Substitutions in a nanobody against Elongin-B

The target is Elongin-B: MDVFLLIRRGKTTIFADAKESSTVFELKLIIQGILKRPPDEQQLYKDDHLLDDSKTLGECGFTSQMALPQAPGIVGLAFREDEAFEDV

The starting nanobody, numbered sequentially along the chain like the target, is: QVQLQESGGGLVQAGGSLRLSCAASGSVSSDDLMGWYRQAPGKQREFVAISVGDLILIAGSVKGRFTISRDNAKNTVYLQMNSLEPEDTAVYYCNVMVGYRTYWGQGTQVTVSA

Structure prediction before any mutation:
């Protein structure tokens, strides 16, 4: 089942789709293809909560019922140089 | 930090109109996401509309009846709700995203009677 996401970093906005069963890490690979930054330089957020690479998008609350093309799930993105990027 | 104040909710008969307002304190630009979600009793919070830069998205269930607009000088987002139906009854929440940070209002009740 597909989920549709609006990904925000500062003023940058990306619209992307992925599988509900895809992991956060796999979403970072999609973002790498678009923005040319590797997953270890990315952190993804939902509602200010850092998302775990091993969780599925569905486990993070992005379900195909809630993340639709006209009503996408909202994902925050930080790159390593951003102030919000946490050392983990 | 951003604080949000919603207003404009209330009781209205079916077919009526309401205009919701949400004023944001702090620095919010036209490039920041502002939007509206709603939650009916016993249901999950659902998307209504967002405005970010030149992009406007509106949920299909309210398209043609609801309109989102914003006044960037006042850091205020509006939801014009026309042709209201009992199924639109919910608590409406203002949402603002600045960078990766997400802010939610406390919600305003909209009740549509038959």
């Amino acid at each position: 089942m597909d989920v549709f996401l609006l990904i925000r970093r500062g003023k940058t906005t990306i619209f992307a789709d992925a599988k509900e069963s895809s992991t956060v890490f796999e979403l970072k690979l999609i973002i790498q293809g678009i923005l040319k930054r590797p997953p270890d330089e990315q952190q993804l957020y939902k509602d200010d909560h850092l998302l775990d690479d091993s969780k599925t998008l569905g486990e993070c609350g992005f379900t195909s019922q809630m993340a639709l093309p006209q009503a996408p799930g909202i994902v925050g993105l930080a790159f390593r140089e951003d102030e919000a990027f946490e050392d983990v | 930090q951003v604080q949000l104040q919603e207003s404009g909710g209330g009781l209205v008969q079916a077919g009526g109109s309401l205009r919701l307002s949400c004023a944001a304190s702090g620095s919010v630009s036209s490039d920041d996401l502002m939007g509206w979600y709603r939650q009916a009793p016993g249901k999950q919070r659902e998307f209504v509309a967002i405005s970010v830069g030149d992009l406007i998205l509106i949920a299909g269930s309210v398209k043609g009846r609801f309109t989102i607009s914003r006044d960037n000088a006042k850091n205020t987002v509006y939801l014009q709700m026309n042709s209201l139906e009992p199924e639109d009854t919910a608590v409406y929440y203002c949402n603002v995203m600045v960078g990766y940070r997400t802010y939610w209002g406390q919600g305003t009740q909209v009740t549509v009677s038959a």

All structures and binding effects described here come from computation rather than measurement.

With arginine in place of Val52, in the binder's CDR2, association with the target is predicted to be less favorable than for the starting design. Val52 sits against the target's Arg8, whereas the variant has no reliable placement. A long, positive side chain probably crowds and repels that arginine.

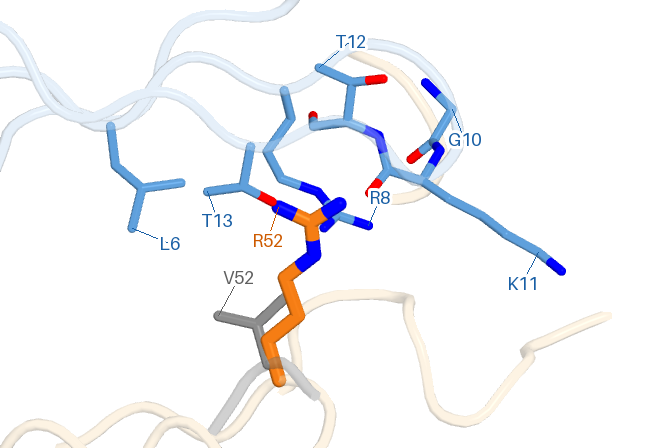
Arginine in place of Val52, laid onto the earlier pose near target Arg8, Lys11 and Thr13, with the old side chain gray, the new one orange and target residues blue. Each close-up shows one of several predicted models, with close polar atoms joined by dashes; the text counts only contacts that most of the models share.

Tryptophan in place of Val52 also gives an impaired binder in the prediction. Its position on the target is uncertain too. Since tryptophan is uncharged, bulk alone may be enough to spoil the fit beside Arg8.

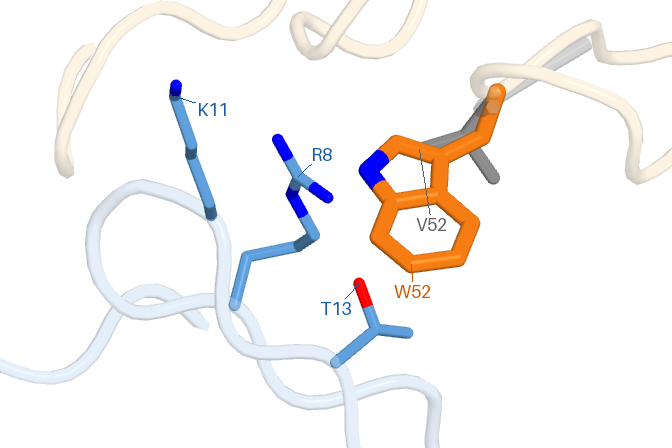
Tryptophan in place of Val52, laid onto the earlier pose near target Arg8, Lys11 and Thr13.

Isoleucine in place of Thr102, in CDR3, is a probable impairment. Thr102 hydrogen-bonds through its backbone to the target's Asp48, and the variant does not dock convincingly. Isoleucine could offer the same backbone, so the likelier trouble is a larger, greasy side chain beside an acidic loop.

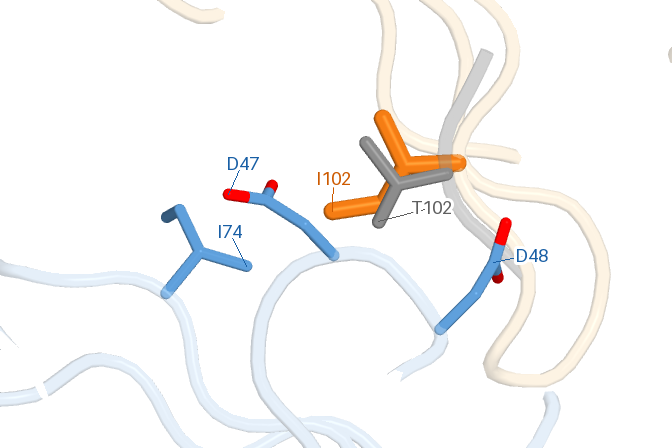
Isoleucine in place of Thr102, with target Asp47, Asp48 and Ile74.

When histidine is modeled in place of Thr102, the complex is destabilized. No dependable pose shows what becomes of the bond to Asp48. Polarity alone seems insufficient here, perhaps because the ring takes too much room.

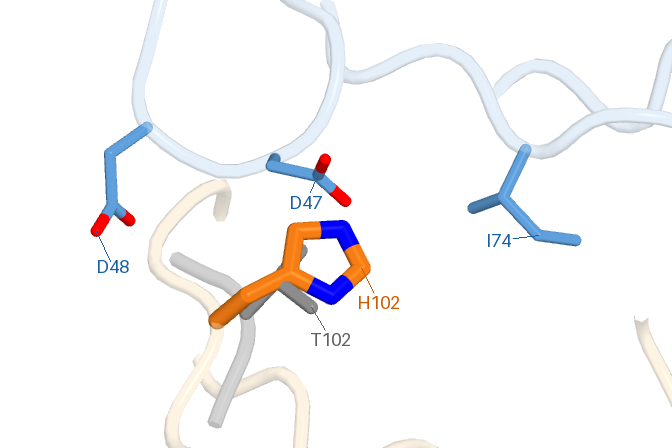
Histidine in place of Thr102, with target Asp47, Asp48 and Ile74.

Aspartate in place of Gly53, in CDR2, raises the predicted affinity. The glycine makes no consistent contact, while the aspartate forms a salt bridge with the target's Arg8. The binder's Val52 and Met97 already lie against that arginine in the starting design, and a carboxylate plausibly adds the countercharge they cannot supply. This variant becomes the current lead, and Asp53 is carried forward.

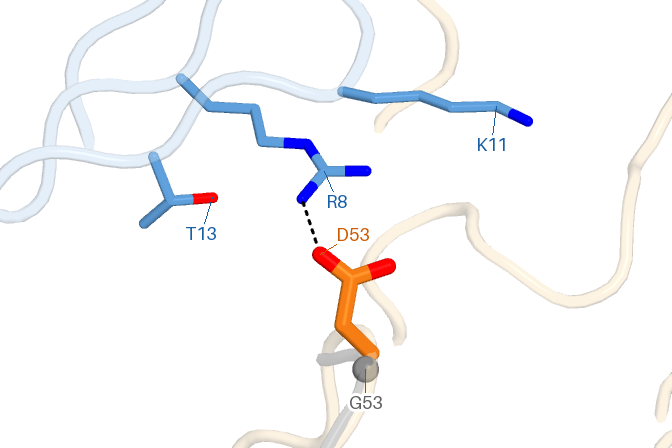
Aspartate in place of Gly53, with target Arg8, Lys11 and Thr13.

With asparagine in place of Thr102, computed association is on par with the current lead. The backbone bond to the target's Asp48 survives, the side chain adds a second hydrogen bond to it, and the binder's Tyr100 gains one to the target's Glu86. A small polar residue appears to suit the site, but the extra bonds bring no clear benefit, possibly because they only replace bonds to water. Thr102 stays.

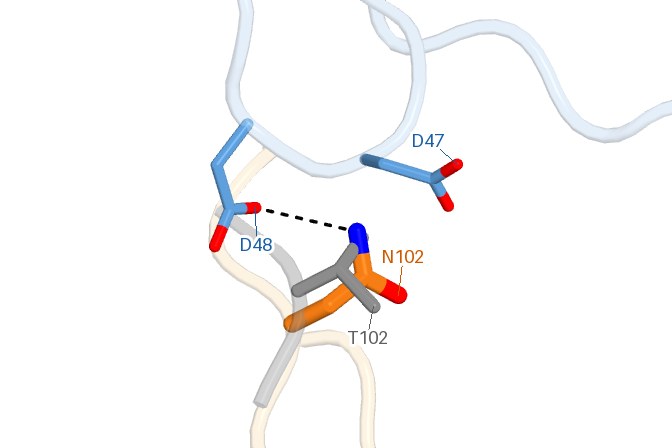
Asparagine in place of Thr102, with target Asp47 and Asp48.

Asparagine in place of Arg101, in CDR3, yields a severely impaired binder by the same calculation. Arg101 rests against the target's Asp48, and without it the nanobody cannot be placed with confidence. Asparagine gives up both reach and positive charge, either of which could matter on this acidic surface.

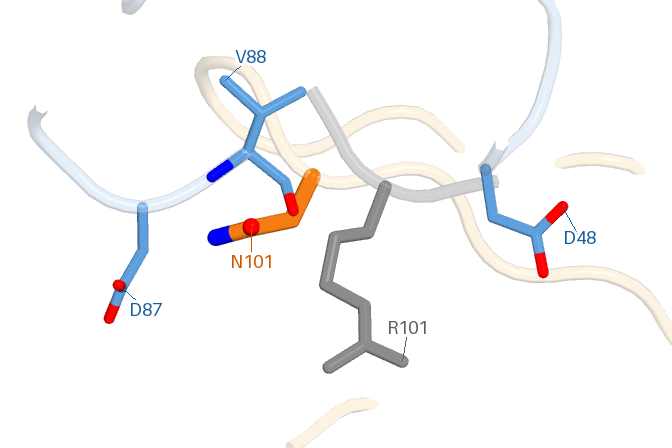
Asparagine in place of Arg101, with target Asp48, Asp87 and Val88.

Methionine in place of Tyr100, also in CDR3, is likely to weaken binding. In the current lead the tyrosine covers the target's Tyr45, Gly76 and Ala84, while the variant's binding mode is unresolved. A hydrophobic side chain is apparently not sufficient in itself.

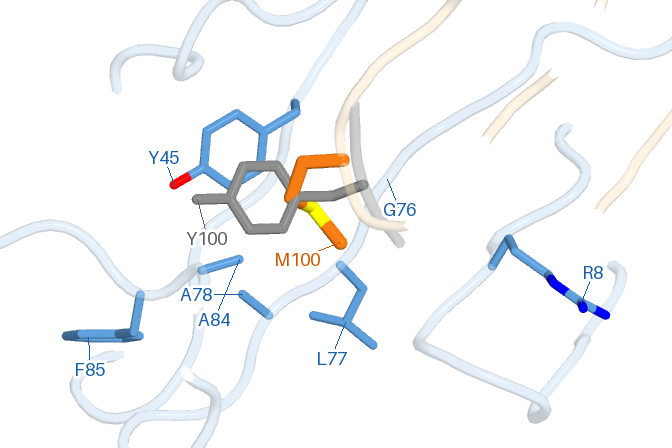
Methionine in place of Tyr100, with target Tyr45, Gly76, Leu77, Ala78 and Ala84.

Modeling threonine in place of Leu57, in CDR2, strongly destabilizes the complex. Leucine makes a nonpolar contact with the target's Pro72, and the threonine variant finds no settled pose. The shorter side chain probably underfills the site while bringing a hydroxyl to a hydrophobic surface.

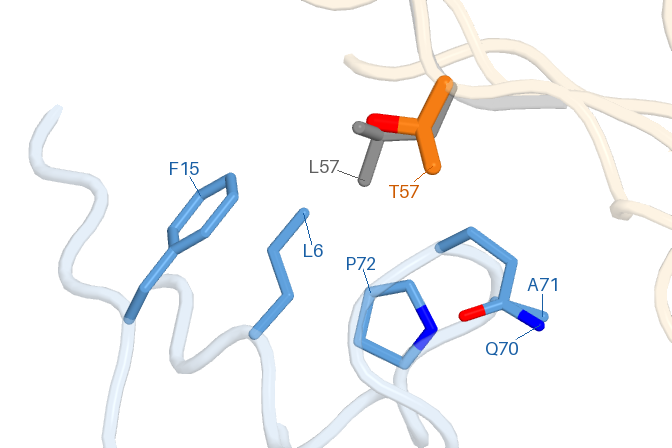
Threonine in place of Leu57, with target Leu6, Phe15, Gln70 and Pro72.

Glycine in place of Tyr100 has much lower predicted affinity than the current lead. The model offers no trustworthy arrangement, but glycine leaves no side chain to cover the target's Tyr45, Gly76 and Ala84, and it may also loosen CDR3.

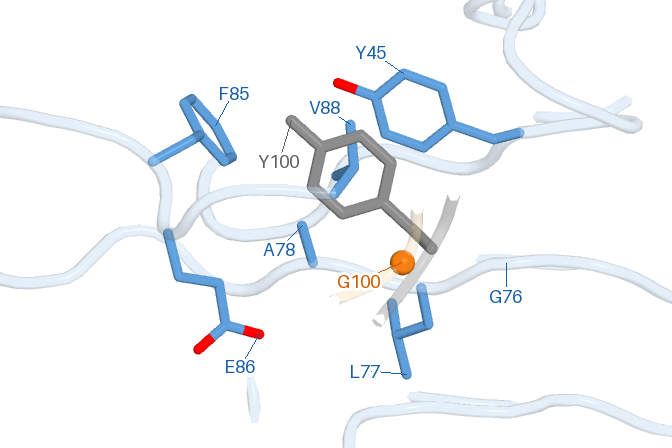
Glycine in place of Tyr100, with target Tyr45, Gly76, Leu77 and Ala78.

For the binder with isoleucine in place of Leu57, association is expected to roughly match the current lead. Isoleucine keeps the contact with the target's Pro72 and also touches Phe15 and Gln70. The two isomers have similar volume and hydrophobicity, which seems to matter more than exactly which neighbors they reach. Leu57 is retained.

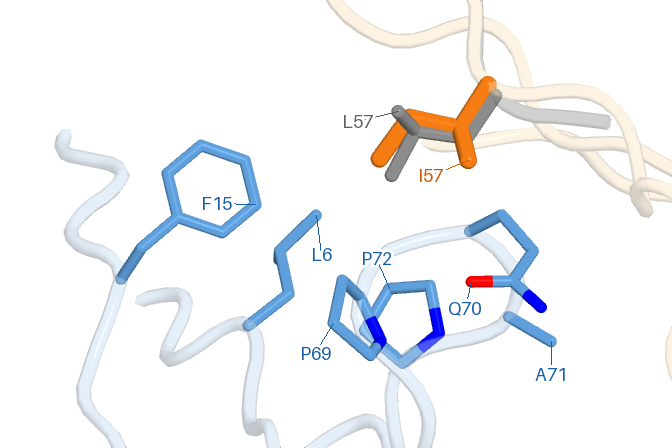
Isoleucine in place of Leu57, with target Phe15, Gln70 and Pro72.

Tyrosine in place of Leu57 comes out of the modeling as a much poorer binder. The leucine's fit against the target's Pro72 gives way to an ill-defined complex. Taken with threonine and isoleucine, this suggests a site that suits a medium aliphatic side chain and has little room for a phenol ring.

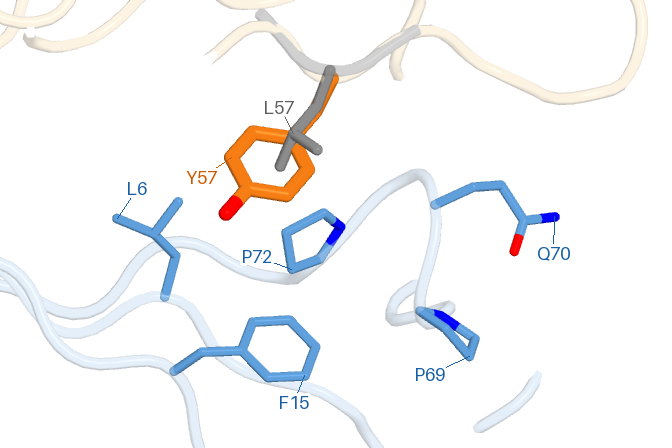
Tyrosine in place of Leu57, with target Leu6, Phe15, Gln70 and Pro72.

Asparagine in place of Tyr100 is a probable impairment, and a large one. Again the docking is too uncertain to read contacts from. A short polar amide is presumably poor cover for the largely nonpolar patch at the target's Tyr45, Gly76 and Ala84.

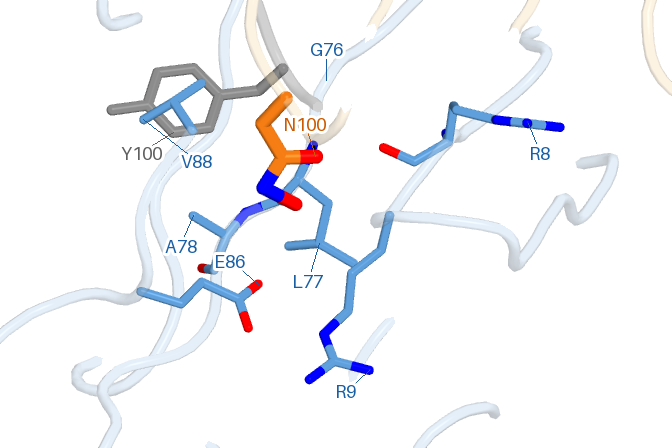
Asparagine in place of Tyr100, with target Gly76, Leu77, Ala78 and Glu86.

With proline in place of Thr102, the modeled complex is greatly destabilized. Proline has no backbone NH and restricts the chain's conformation, so it could disrupt the backbone bond to the target's Asp48. That remains an inference, since the variant lacks a credible pose.

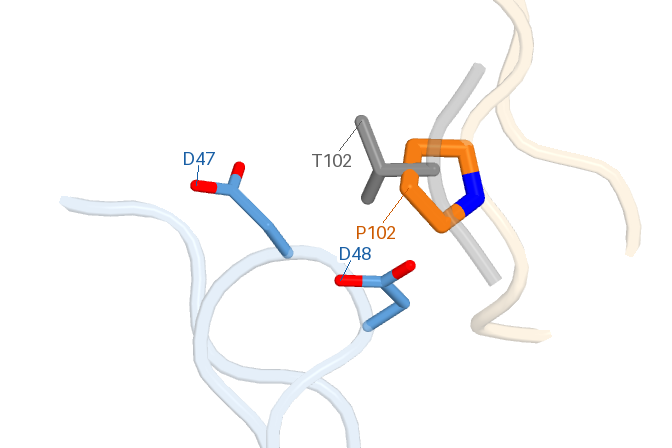
Proline in place of Thr102, with target Asp47 and Asp48.

Arginine in place of Tyr100 gives higher predicted affinity than the current lead. It keeps the tyrosine's contacts with the target's Tyr45, Gly76 and Ala84, adds salt bridges to Asp48 and Glu86, and hydrogen-bonds to the backbone of Ala84. The binder's Thr102 also comes to rest against the target's Asp47. Arginine's aliphatic stem can cover the patch while its charged tip reaches the surrounding acids, which probably explains the gain. The variant with Asp53 and Arg100 is now the current lead.

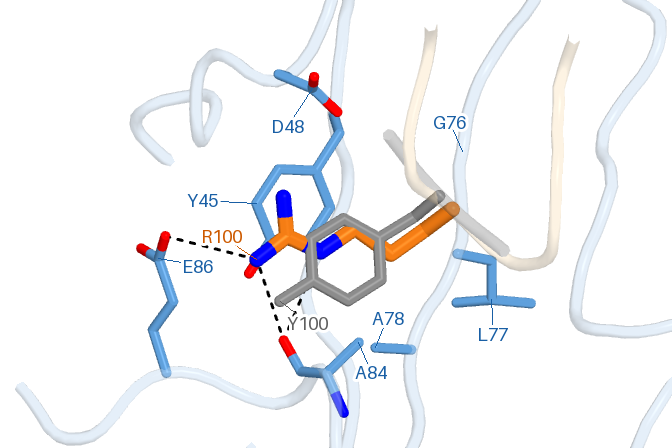
Arginine in place of Tyr100, with target Tyr45, Asp48, Gly76, Ala84 and Glu86.

With proline in place of Arg100, predicted association is strongly favored over the current lead. The position loses both salt bridges and the hydrogen bond, but proline holds on to the target's Tyr45, Gly76 and Ala84 and adds Leu77 and Ala78. Its neighbors adjust: the binder's Arg101 now lies against and hydrogen-bonds to the target's Tyr45, and the binder's Met97 trades Ile74 for Gly76. Framework Arg45 of the binder loses a salt bridge to the target's Asp47. The compact ring probably seats closely on the strand and stiffens CDR3, outweighing the lost polar contacts. Proline is kept.

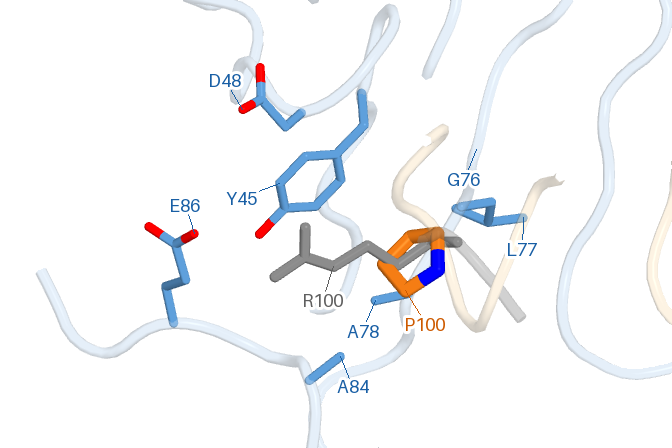
Proline in place of Arg100, with target Tyr45, Gly76, Leu77, Ala78 and Ala84.

The best design overall has aspartate in place of Gly53 and proline in place of Tyr100. It is predicted to bind far better than the starting nanobody, with a confidently modeled interface.

Its sequence is: QVQLQESGGGLVQAGGSLRLSCAASGSVSSDDLMGWYRQAPGKQREFVAISVDDLILIAGSVKGRFTISRDNAKNTVYLQMNSLEPEDTAVYYCNVMVGPRTYWGQGTQVTVSA

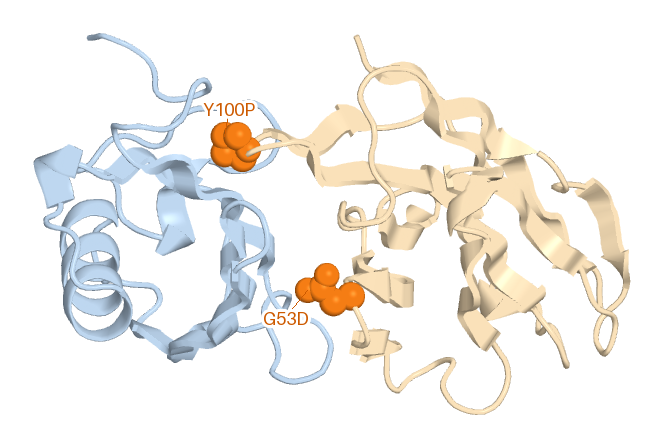
The final complex, with the target pale blue, the binder pale orange, and the Asp53 and Pro100 side chains as orange spheres.

On this target, the predictions favor acidic side chains opposite the basic Arg8 and Lys11, supplied by the binder's Asp53 and Asp31 respectively, with a compact Val52 and Met97 lying along Arg8. Arginine and tryptophan at 52 are both disfavored. The target's Phe15, Ala71 and Pro72 take nonpolar contacts from the binder's Leu55, Phe47 and Leu57. Position 57 accepts leucine or isoleucine, but neither threonine nor tyrosine.

In CDR3, the predictions favor proline at 100, set against the target's Tyr45, Gly76 to Ala78, and Ala84. Arginine comes next and then tyrosine, while methionine and especially glycine and asparagine fare worse. The binder's Arg101, which in the final model engages the target's Tyr45, Asp48 and Glu86, is much preferred to asparagine. Position 102 does best small and polar, as threonine or asparagine, with its backbone free to bond to the target's acidic loop, finally at Asp47, which the binder's Trp104 also hydrogen-bonds. Isoleucine, histidine and above all proline are the residues to avoid at 102.